The target, a putative transposase from Deinococcus: MPDRGGETMSHKRVYRIYRAEGLGVQKKERRKLSVGERQQKPQVSAPNQRWSLDFMADQRASGQRFRVLNVVDDFTRECLVMHVGTSITGHDVVRRLEAVVRFRGAPQAITTDNGPEFAGKALDLWTHDRGITHTFIRPGKPVENAYIESFNGRVWDECLHLHWFQSLDQARLILTAWRQDDNDVRPHTSLGGRTPNEFARLQQAG

The starting design, a 78-residue minibinder: GKMDSMEFFRRIKELAKEKAHENGGQTQLPEEDVREIQRILRREFAEFGLNIEVYQIGDELFVNYDGNFLSIDLREFQ

The predicted pose of the binder on its target:
Amino acid sequence: MPDRGGETMSHKRVYRIYRAEGLGVQKKERRKLSVGERQQKPQVSAPNQRWSLDFMADQRASGQRFRVLNVVDDFTRECLVMHVGTSITGHDVVRRLEAVVRFRGAPQAITTDNGPEFAGKALDLWTHDRGITHTFIRPGKPVENAYIESFNGRVWDECLHLHWFQSLDQARLILTAWRQDDNDVRPHTSLGGRTPNEFARLQQAG
Amino acid sequence: GKMDSMEFFRRIKELAKEKAHENGGQTQLPEEDVREIQRILRREFAEFGLNIEVYQIGDELFVNYDGNFLSIDLREFQ
């Protein structure tokens, strides 16, 4: 069975054709988040306490690969970054985080896997210089990244699987629109039926 | 609003390309050019009431609009 985090172009192409012809049992319906037994771990109680970062991979119609860096606020469920590129380095990660911090403020902590983009010097120095706790997800502890795994699943099911991207710019535009819809329009069961943006505004209490 | 995000992104890319060309392909734009891009976008998309800010981090131009952002890698125009 293919790994959930690393679907290839051939799997995506077959999956899209399969769904277009109505031949398979493909589940577009939303599921309640279920990661083994239930709940999230220790917990964030406010925006910016903890952001989760992760990568997805996909291919353009040409077969050329690209990656998507996702950053999610674990409390509000807001997607803070959805960055598309063919090569995304630790410095590219830092630049996205700086862009978010500019308008949102810095998080208390970030959580990543131990991939080379996250484990390198760029992110380490950046977080250290700002007093941000950087926690690596431990192997075999899937509950620690449940929110971003759920987010990635929705991105895959609702966006990446449904498009035959012609170019990197097209992927950027389509993912930007999907991100905006997820943040601003889509109700989230985990937020009492609110969108992430609505939920976040309630936390700011004007 | 019902701002067309494809048109917004295309316009950002056009402006970034123009300023990069005027800057001899150097990726660090003069601050006045960054401010001009901001002024143009604010004017052209004024009907949507977006809170638009334009700034540069490293080799990338960022456009923030109401908590969302897009970026253009200026190295693409070298």
């Amino acid at each position: 069975m293919p790994d959930r985090g690393g679907e290839t172009m051939s799997h995506k192409r077959v999956y899209r054709i399969y769904r277009a012809e109505g031949l398979g049992v493909q589940k577009k319906e939303r599921r309640k988040l279920s990661v083994g037994e239930r709940q999230q771990k220790p917990q964030v109680s406010a925006p910016n306490q903890r952001w989760s970062l992760d990568f997805m991979a996909d291919q353009r119609a040409s077969g050329q690969r690209f990656r998507v860096l996702n950053v999610v606020d674990d409390f509000t469920r807001e997607c803070l970054v959805m960055h598309v590129g063919t090569s995304i380095t630790g410095h590219d990660v830092v630049r996205r985080l700086e862009a978010v911090v500019r308008f949102r403020g810095a998080p208390q902590a970030i959580t990543t896997d131990n991939g080379p983009e996250f484990a390198g010097k760029a992110l380490d120095l950046w977080t250290h210089d700002r007093g941000i706790t950087h926690t690596f997800i431990r192997p075999g502890k899937p509950v620690e990244n449940a929110y971003i795994e759920s987010f990635n699943g929705r991105v895959w099911d609702e966006c990446l699987h449904l498009h035959w991207f012609q170019s990197l710019d097209q992927a950027r535009l389509i993912l930007t629109a999907w991100r905006q819809d997820d943040n601003d329009v889509r109700p989230h069961t985990s937020l009492g039926g609110r969108t992430p943006n609505e939920f976040a505004r309630l936390q700011q209490a004007g | 609003g019902k701002m067309d995000s494809m048109e917004f992104f295309r316009r950002i890319k056009e402006l970034a390309k123009e300023k990069a060309h005027e800057n001899g392909g150097q990726t660090q734009l003069p601050e006045e050019d960054v401010r001009e891009i901001q002024r143009i976008l604010r004017r052209e998309f004024a009907e949507f009431g977006l809170n638009i800010e334009v700034y540069q981090i490293g080799d990338e131009l960022f456009v923030n609009y109401d908590g969302n952002f897009l970026s253009i890698d200026l190295r693409e125009f070298q």

The site lay mainly on two helical stretches of the target. In one, A99 and F103 offered a nonpolar surface among the charged D92, R95, R96, E98 and R102. The binder covered it with three strands, using Y55, I57, F62 and F69 for packing and E53, D59 and E60 for salt bridges. In the other, the target's L173 met M6 and F9 from the binder's first helix, with the target's D169, R172 and T176 also in contact with the binder.

Every effect reported here rests on a structure prediction model's score for the interface, so structures and outcomes alike were computed, not measured. Each variant was made from the running best and compared with it. All changes were in the binder, and residues numbered 80 or higher belong to the target.

## Variant 1: E60D and F69L

Combining E60D in strand 2 with F69L in strand 3 gave a design superior to the start by the score. The shorter D60 kept the salt bridge to the target's R96 and added one to R95, though it remained near the like-charged D92. L69 still packed against A99 but gave up the phenylalanine's contacts with V81 and V100. Better charge pairing may explain the gain, but neither change was tested alone. Both were carried forward.

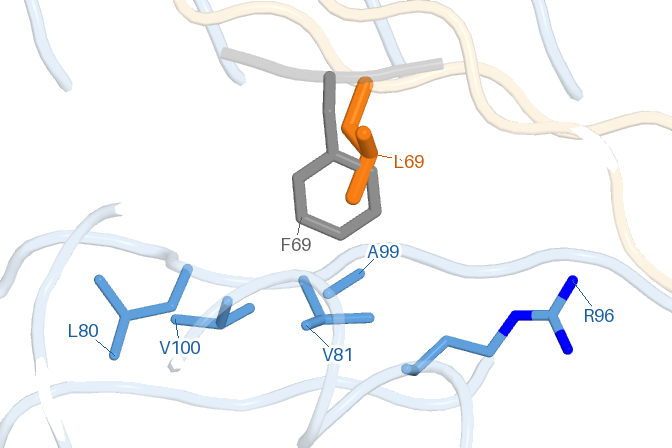
F69L beside the target's V81, A99 and V100, with the old side chain in gray, the new one in orange and target residues in blue. Here and below, any dashes link polar atoms that lie close in one sampled model; only those that persist from model to model count as bonds in the text.

## Variant 2: S5V

S5V, in helix 1, was predicted to be neutral. Serine had only grazed the target's L173, and valine brushed L173, T176 and Q180 without settling against them. The added nonpolar surface apparently found little use, and S5 stayed.

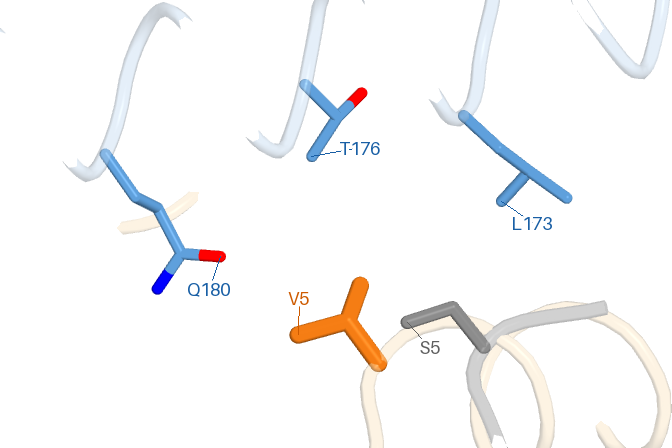
S5V near the target's L173, T176 and Q180.

## Variant 3: S5I, D60S, F62Q and N68Y

Together, S5I, D60S, F62Q and N68Y were predicted to be strongly deleterious. The binder could not be placed reliably, leaving the new contacts unknown. The changes removed D60's charge and the strand 2 ring of F62, which had lain against the target's R95, R96 and A99. They also added bulk where N68 had met T176. This variant alone could not assign the blame.

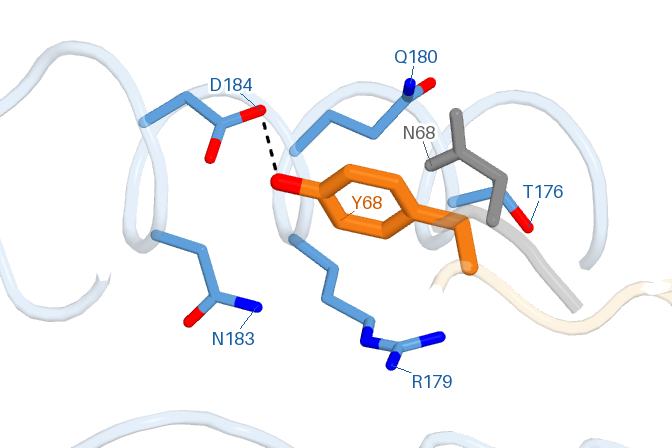
N68Y with the target's T176, R179, Q180, N183 and D184.

## Variant 4: F9M and D60S

The variant with F9M and D60S was inferior by the score. In helix 1, M9 preserved the packing against the target's D169 and L173 and also reached R172. S60 offered a hydrogen bond to R96 in place of salt bridges to R95 and R96. Losing the charge beside those arginines seems a likely cost, although losing the ring at position 9 may also have mattered.

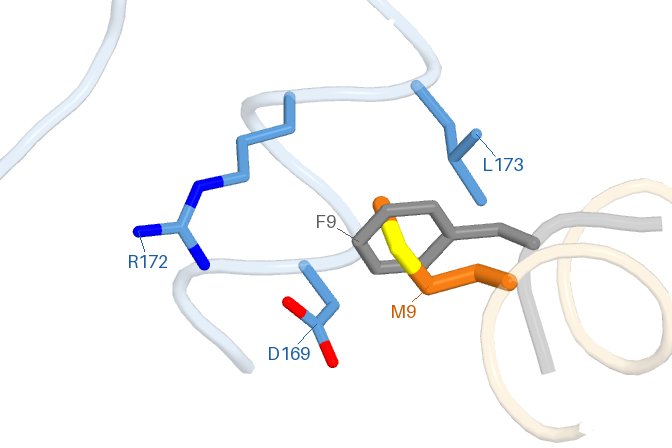
F9M beside the target's D169, R172 and L173.

## Variant 5: D60H

On its own, D60H was far inferior by the score. Aspartate had paired with the target's R95 and R96, whereas histidine yielded no trustworthy arrangement of the complex. A bulkier, mostly uncharged ring probably suited these arginines poorly, even if it relieved the repulsion from D92.

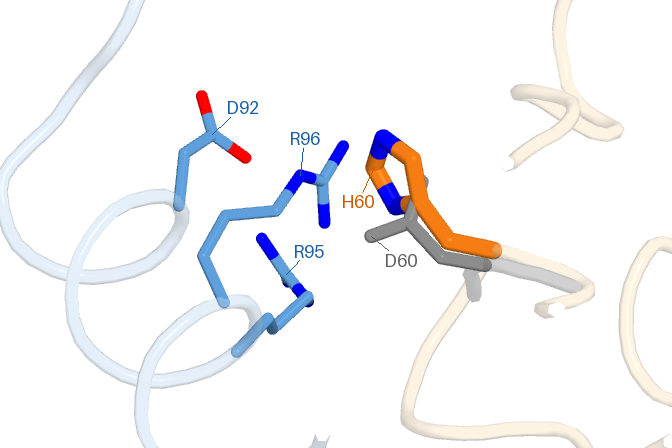
D60H with the target's D92, R95 and R96.

## Variant 6: Y65A

Trimming strand 2 with Y65A left the score about level. Tyrosine had made only glancing contact with the target's T176, and alanine made none that lasted. Elsewhere, the binder's R10 gained packing on L173 and its L69 on F103, while E53 and Y55 lost theirs on F103 and K13 came near the like-charged R172. These shifts may have offset one another. The change was not kept.

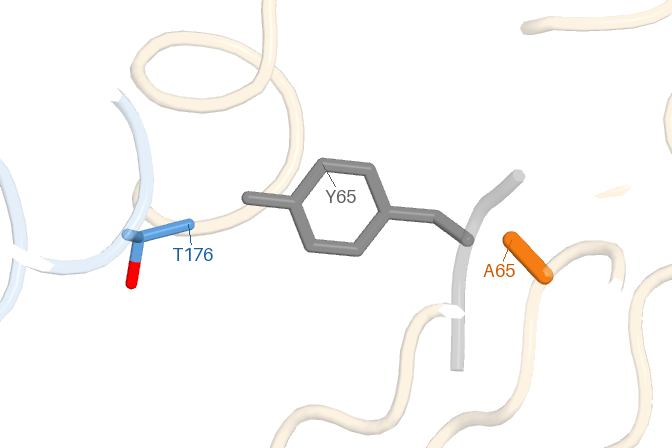
Y65A near the target's T176.

## Variant 7: F62D

The prediction for F62D was strongly deleterious. Aspartate formed a salt bridge with the target's R96, but the ring's packing across R95, R96 and A99 disappeared. Nearby, the binder's I57 lost contact with E98, and D59 lost its bridge to R95. A new charge pair apparently could not replace a broad nonpolar face, which can cover both alanine and the carbon chains of arginines.

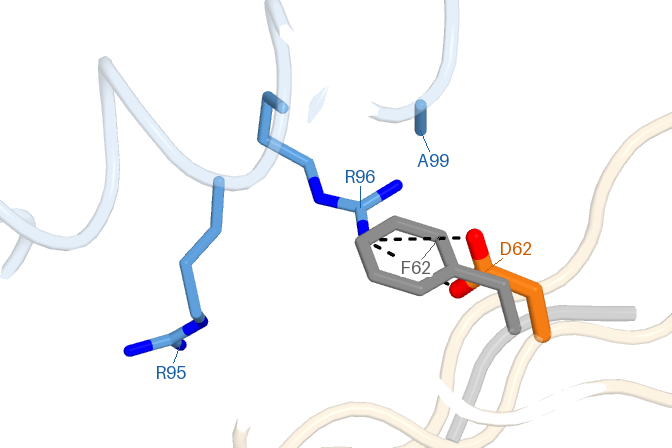
F62D beside the target's R95, R96 and A99.

## Variant 8: D59N and Y65A

Pairing the loop change D59N with Y65A was predicted to be neutral. The salt bridge from position 59 to the target's R95 dwindled to a faint touch, and the other shifts resembled those of Y65A alone. This suggested that the charge at position 59 was dispensable, perhaps because D60 already paired with R95. Neither change was retained.

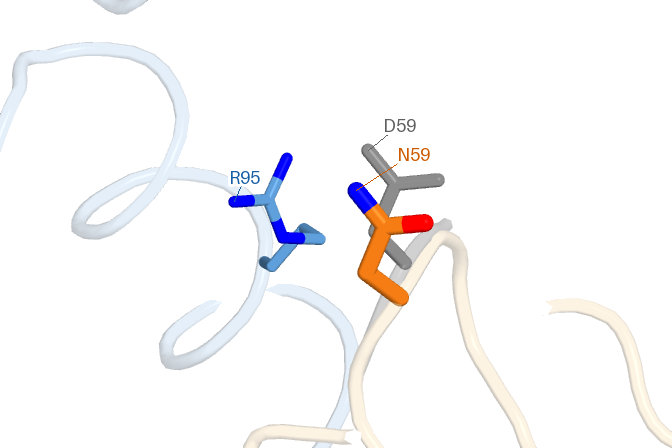
D59N next to the target's R95.

## Variant 9: D59H

At the same loop position, D59H was predicted to be beneficial. Histidine replaced the salt bridge to the target's R95 with packing against that residue. Rings can lie favorably along arginine, and since simply removing the charge had appeared neutral, the added packing is a plausible reason for the gain. This design became the running best.

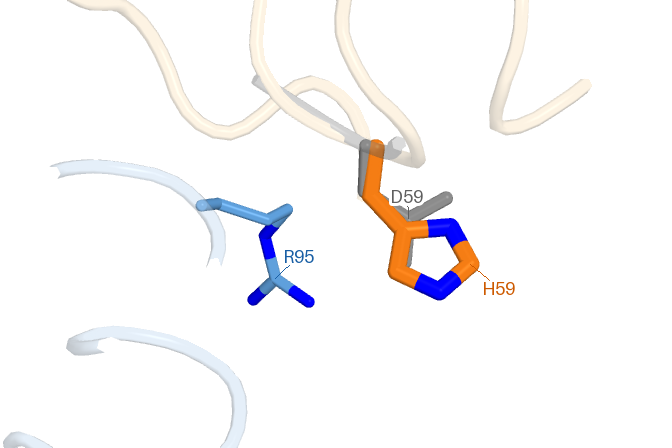
D59H next to the target's R95.

## Variant 10: F62Q

Tested alone, F62Q was far inferior by the score. With glutamine replacing the ring that had covered the target's R95, R96 and A99, no dependable binding mode emerged. Like F62D, this pointed to a need for nonpolar packing here. It also suggested that F62Q could have been enough to sink variant 3.

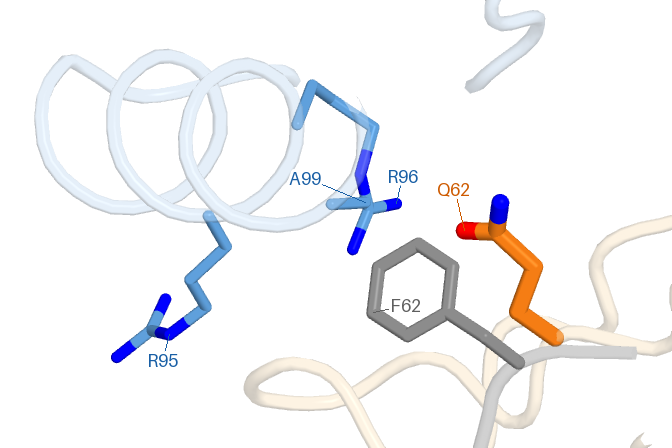
F62Q with the target's R95, R96 and A99.

## Variant 11: I57E, G58D, F62Q and L70V

The set of I57E, G58D, F62Q and L70V was predicted to be highly deleterious. The binder's placement was too uncertain to read contacts from. In strand 1, I57 had packed against the target's R95, E98 and A99, so glutamate there risked repulsion from E98, while G58 and L70 had made only light contact. Because F62Q was so damaging alone, little could be learned about its companions.

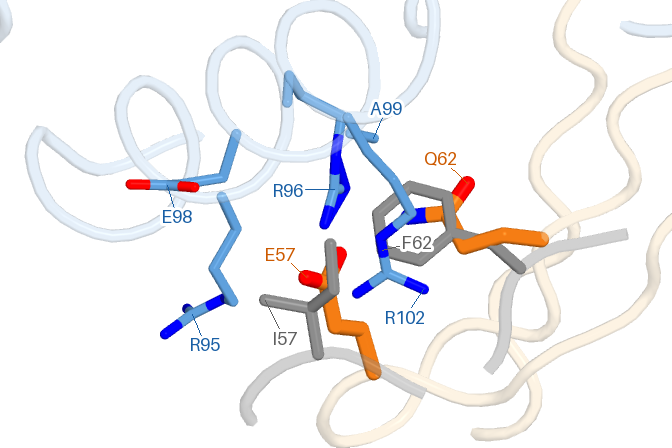
I57E and F62Q with the target's R95, R96, E98, A99 and R102.

## Variant 12: D60I, F62Y, D66E and L70R

A design carrying D60I, F62Y, D66E and L70R was far inferior by the score. It too lacked a reliable pose. D60I removed the acid paired with the target's R95 and R96, F62Y added a hydroxyl to the ring over A99, and L70R introduced charge where leucine had skimmed L173 and T176. The loop residue D66 had made no lasting contact. Earlier results made D60I a suspect, but no change was isolated.

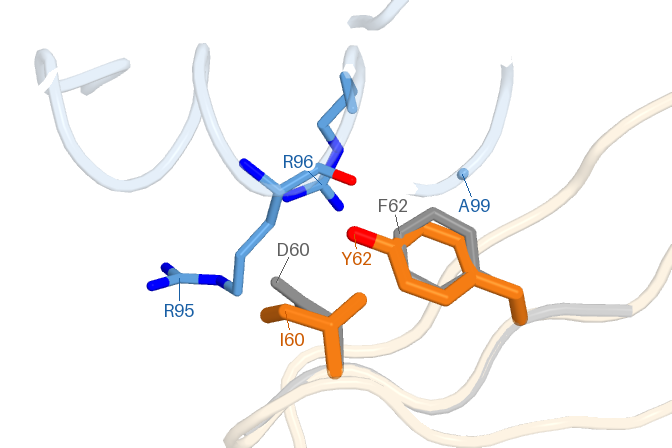
F62Y and D60I, with the variant laid onto the earlier design's pose, beside the target's R95, R96 and A99.

## Variant 13: M6Y and F9R

Changing helix 1 with M6Y and F9R was predicted to be deleterious. Both new side chains still packed against the target's L173, but R9 lost the contact with D169 and brought a positive charge close to R172. That repulsion may have outweighed the packing that the binder's L69 gained on A99 and F103, though the larger Y6 could have contributed.

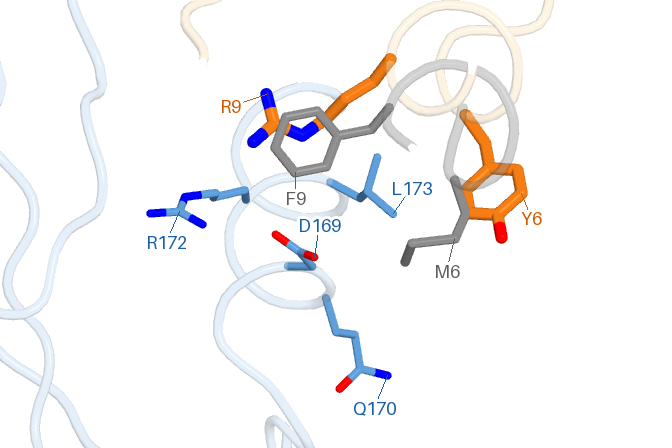
F9R and M6Y beside the target's D169, Q170, R172 and L173.

## Variant 14: Y55F

Removing a hydroxyl from strand 1 with Y55F made the design superior by the score. The ring kept its contacts with the target's A99 and R102 and now packed against F103 as well. A wholly nonpolar ring probably fitted this hydrophobic patch better. F55 joined the running best.

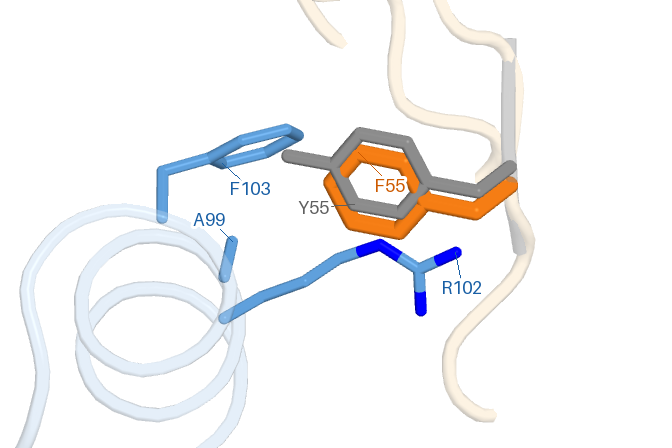
Y55F beside the target's A99, R102 and F103.

## Variant 15: F9Y and N68Q

The joint effect of F9Y and N68Q was predicted to be neutral. Y9 stayed on the target's L173 while exchanging D169 for R172. In strand 3, the longer Q68 traded packing on T176 and Q180 for a hydrogen bond to D184. Helix 1 gained contacts with A177 and Q180, but the backbone of the binder's G67 lost its hydrogen bond to R179. Gains and losses seemed to balance, and the pair was set aside.

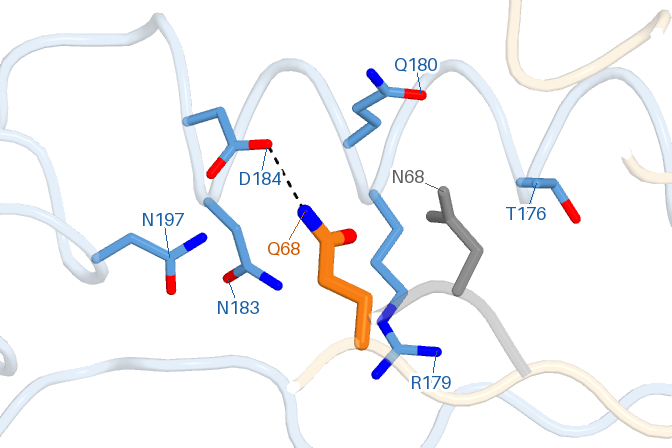
N68Q among the target's T176, R179, Q180, N183 and D184.

## Variant 16: K13R, L70R, R75M and E76D

With K13R, L70R, R75M and E76D, the design was far inferior by the score. R13 kept the salt bridge to the target's D169 but sat near R172, and R70 left L173 for T176, close to R179. Crowding of positive charges may have been responsible. D76 gained a bridge to R172 and M75 removed a like-charge encounter with R95, yet these apparently could not compensate.

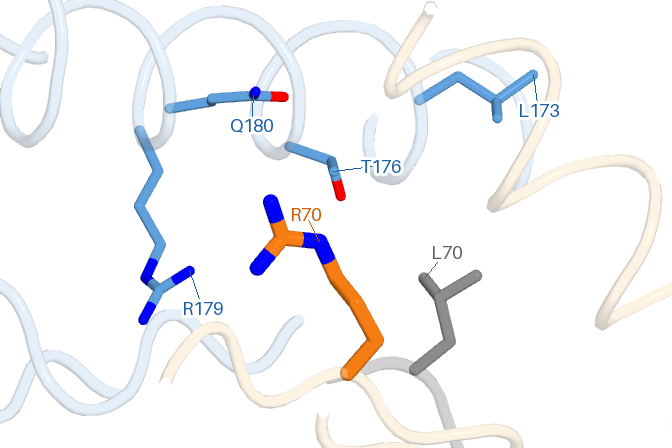
L70R with the target's L173, T176, R179 and Q180.

## Variant 17: F9Y, D60N, N68R and R75K

Introducing F9Y, D60N, N68R and R75K was predicted to be strongly deleterious. N60 hydrogen-bonded to the target's R96 but lacked aspartate's salt bridges. Y9 retained only L173, R68 retained only Q180, K75 had no stable partner, and G67's backbone bond to R179 was lost. The missing charge at position 60 fitted the earlier pattern, although the other changes may have deepened the loss.

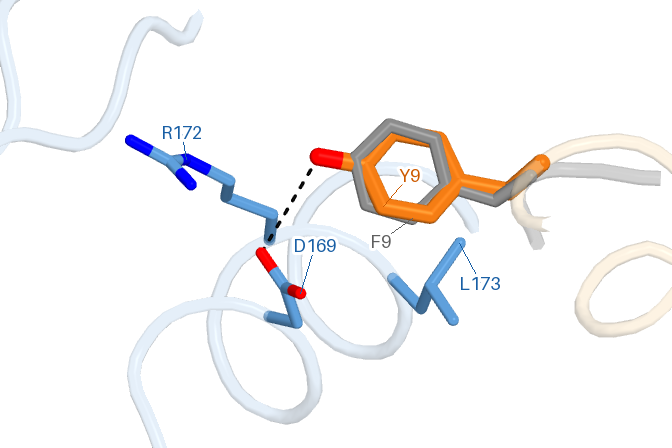
F9Y beside the target's D169, R172 and L173.

## Variant 18: S5V, F9Y, N68Q and R75K

The combination of S5V, F9Y, N68Q and R75K was superior by the score, and all were kept. V5 packed against the target's T176, A177 and Q180, where serine had merely brushed L173. Y9 lay against R172 and L173, Q68 hydrogen-bonded to N183 and D184, and K75 avoided the former arginine's closeness to R95. The binder's M6 gained packing on I174 and A177, and R10 on L173. In exchange, E53 and F55 lost contact with F103, and G67 lost its bond to R179.

S5V had been neutral in an earlier background, as had F9Y with N68Q in this one. The changes may therefore have cooperated to seat helix 1 more snugly, though R75K's share could not be separated.

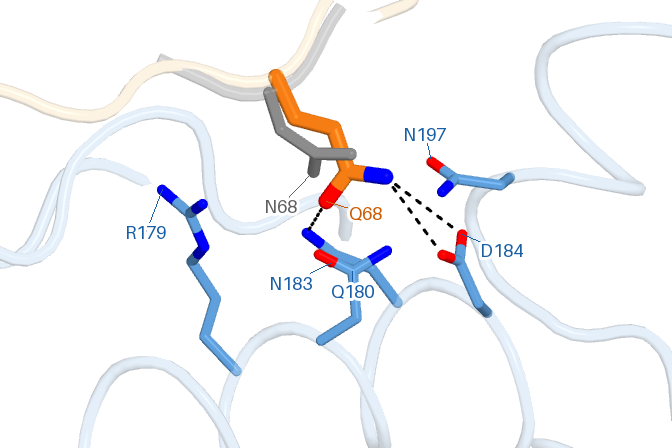
N68Q, with the old binder laid onto the new pose, near the target's R179, Q180, N183, D184 and N197.

## The overall best

Variant 18 was the best design, far superior to the start by the score and with a confidently predicted interface. It carried S5V, F9Y, Y55F, D59H, E60D, N68Q, F69L and R75K.

Its sequence: GKMDVMEFYRRIKELAKEKAHENGGQTQLPEEDVREIQRILRREFAEFGLNIEVFQIGHDLFVNYDGQLLSIDLKEFQ

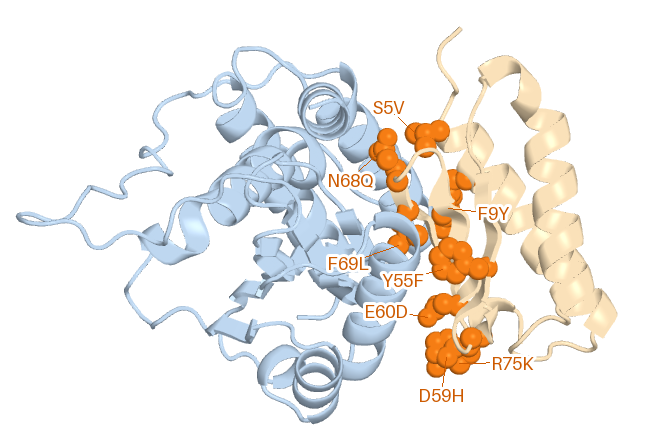
The whole final complex, with the target in pale blue, the binder in pale orange and the side chains that differ from the start as orange spheres.

## What this target wants

Around the target's A99, the predictions favored nonpolar packing from the binder's F62, I57 and F55, with acids alongside: D60 for R95 and R96, and E53 for R102. The evidence was firmest for phenylalanine at position 62 and aspartate at 60. Not every neighbor of an arginine needed to be acidic, since histidine was preferred to aspartate at 59.

Around the target's L173 and A177, the predictions favored a largely hydrophobic helix face of V5, M6 and an aromatic residue at position 9, flanked by salt bridges from K13 to D169 and from E76 to R172. Further along, the binder's Y65 and Q68 supplied hydrogen bonds to the polar stretch from R179 to D184, while L69 and L70 packed on A99 and T176, respectively. Support for V5, Y9 and Q68 came only as a group with K75.

The predictions argued most clearly against replacing the ring at position 62 with a small or flexible polar side chain, and against removing the acid at 60. With less certainty, they also disfavored arginine at binder positions 9, 13 and 70, where it approached the target's own R172 or R179.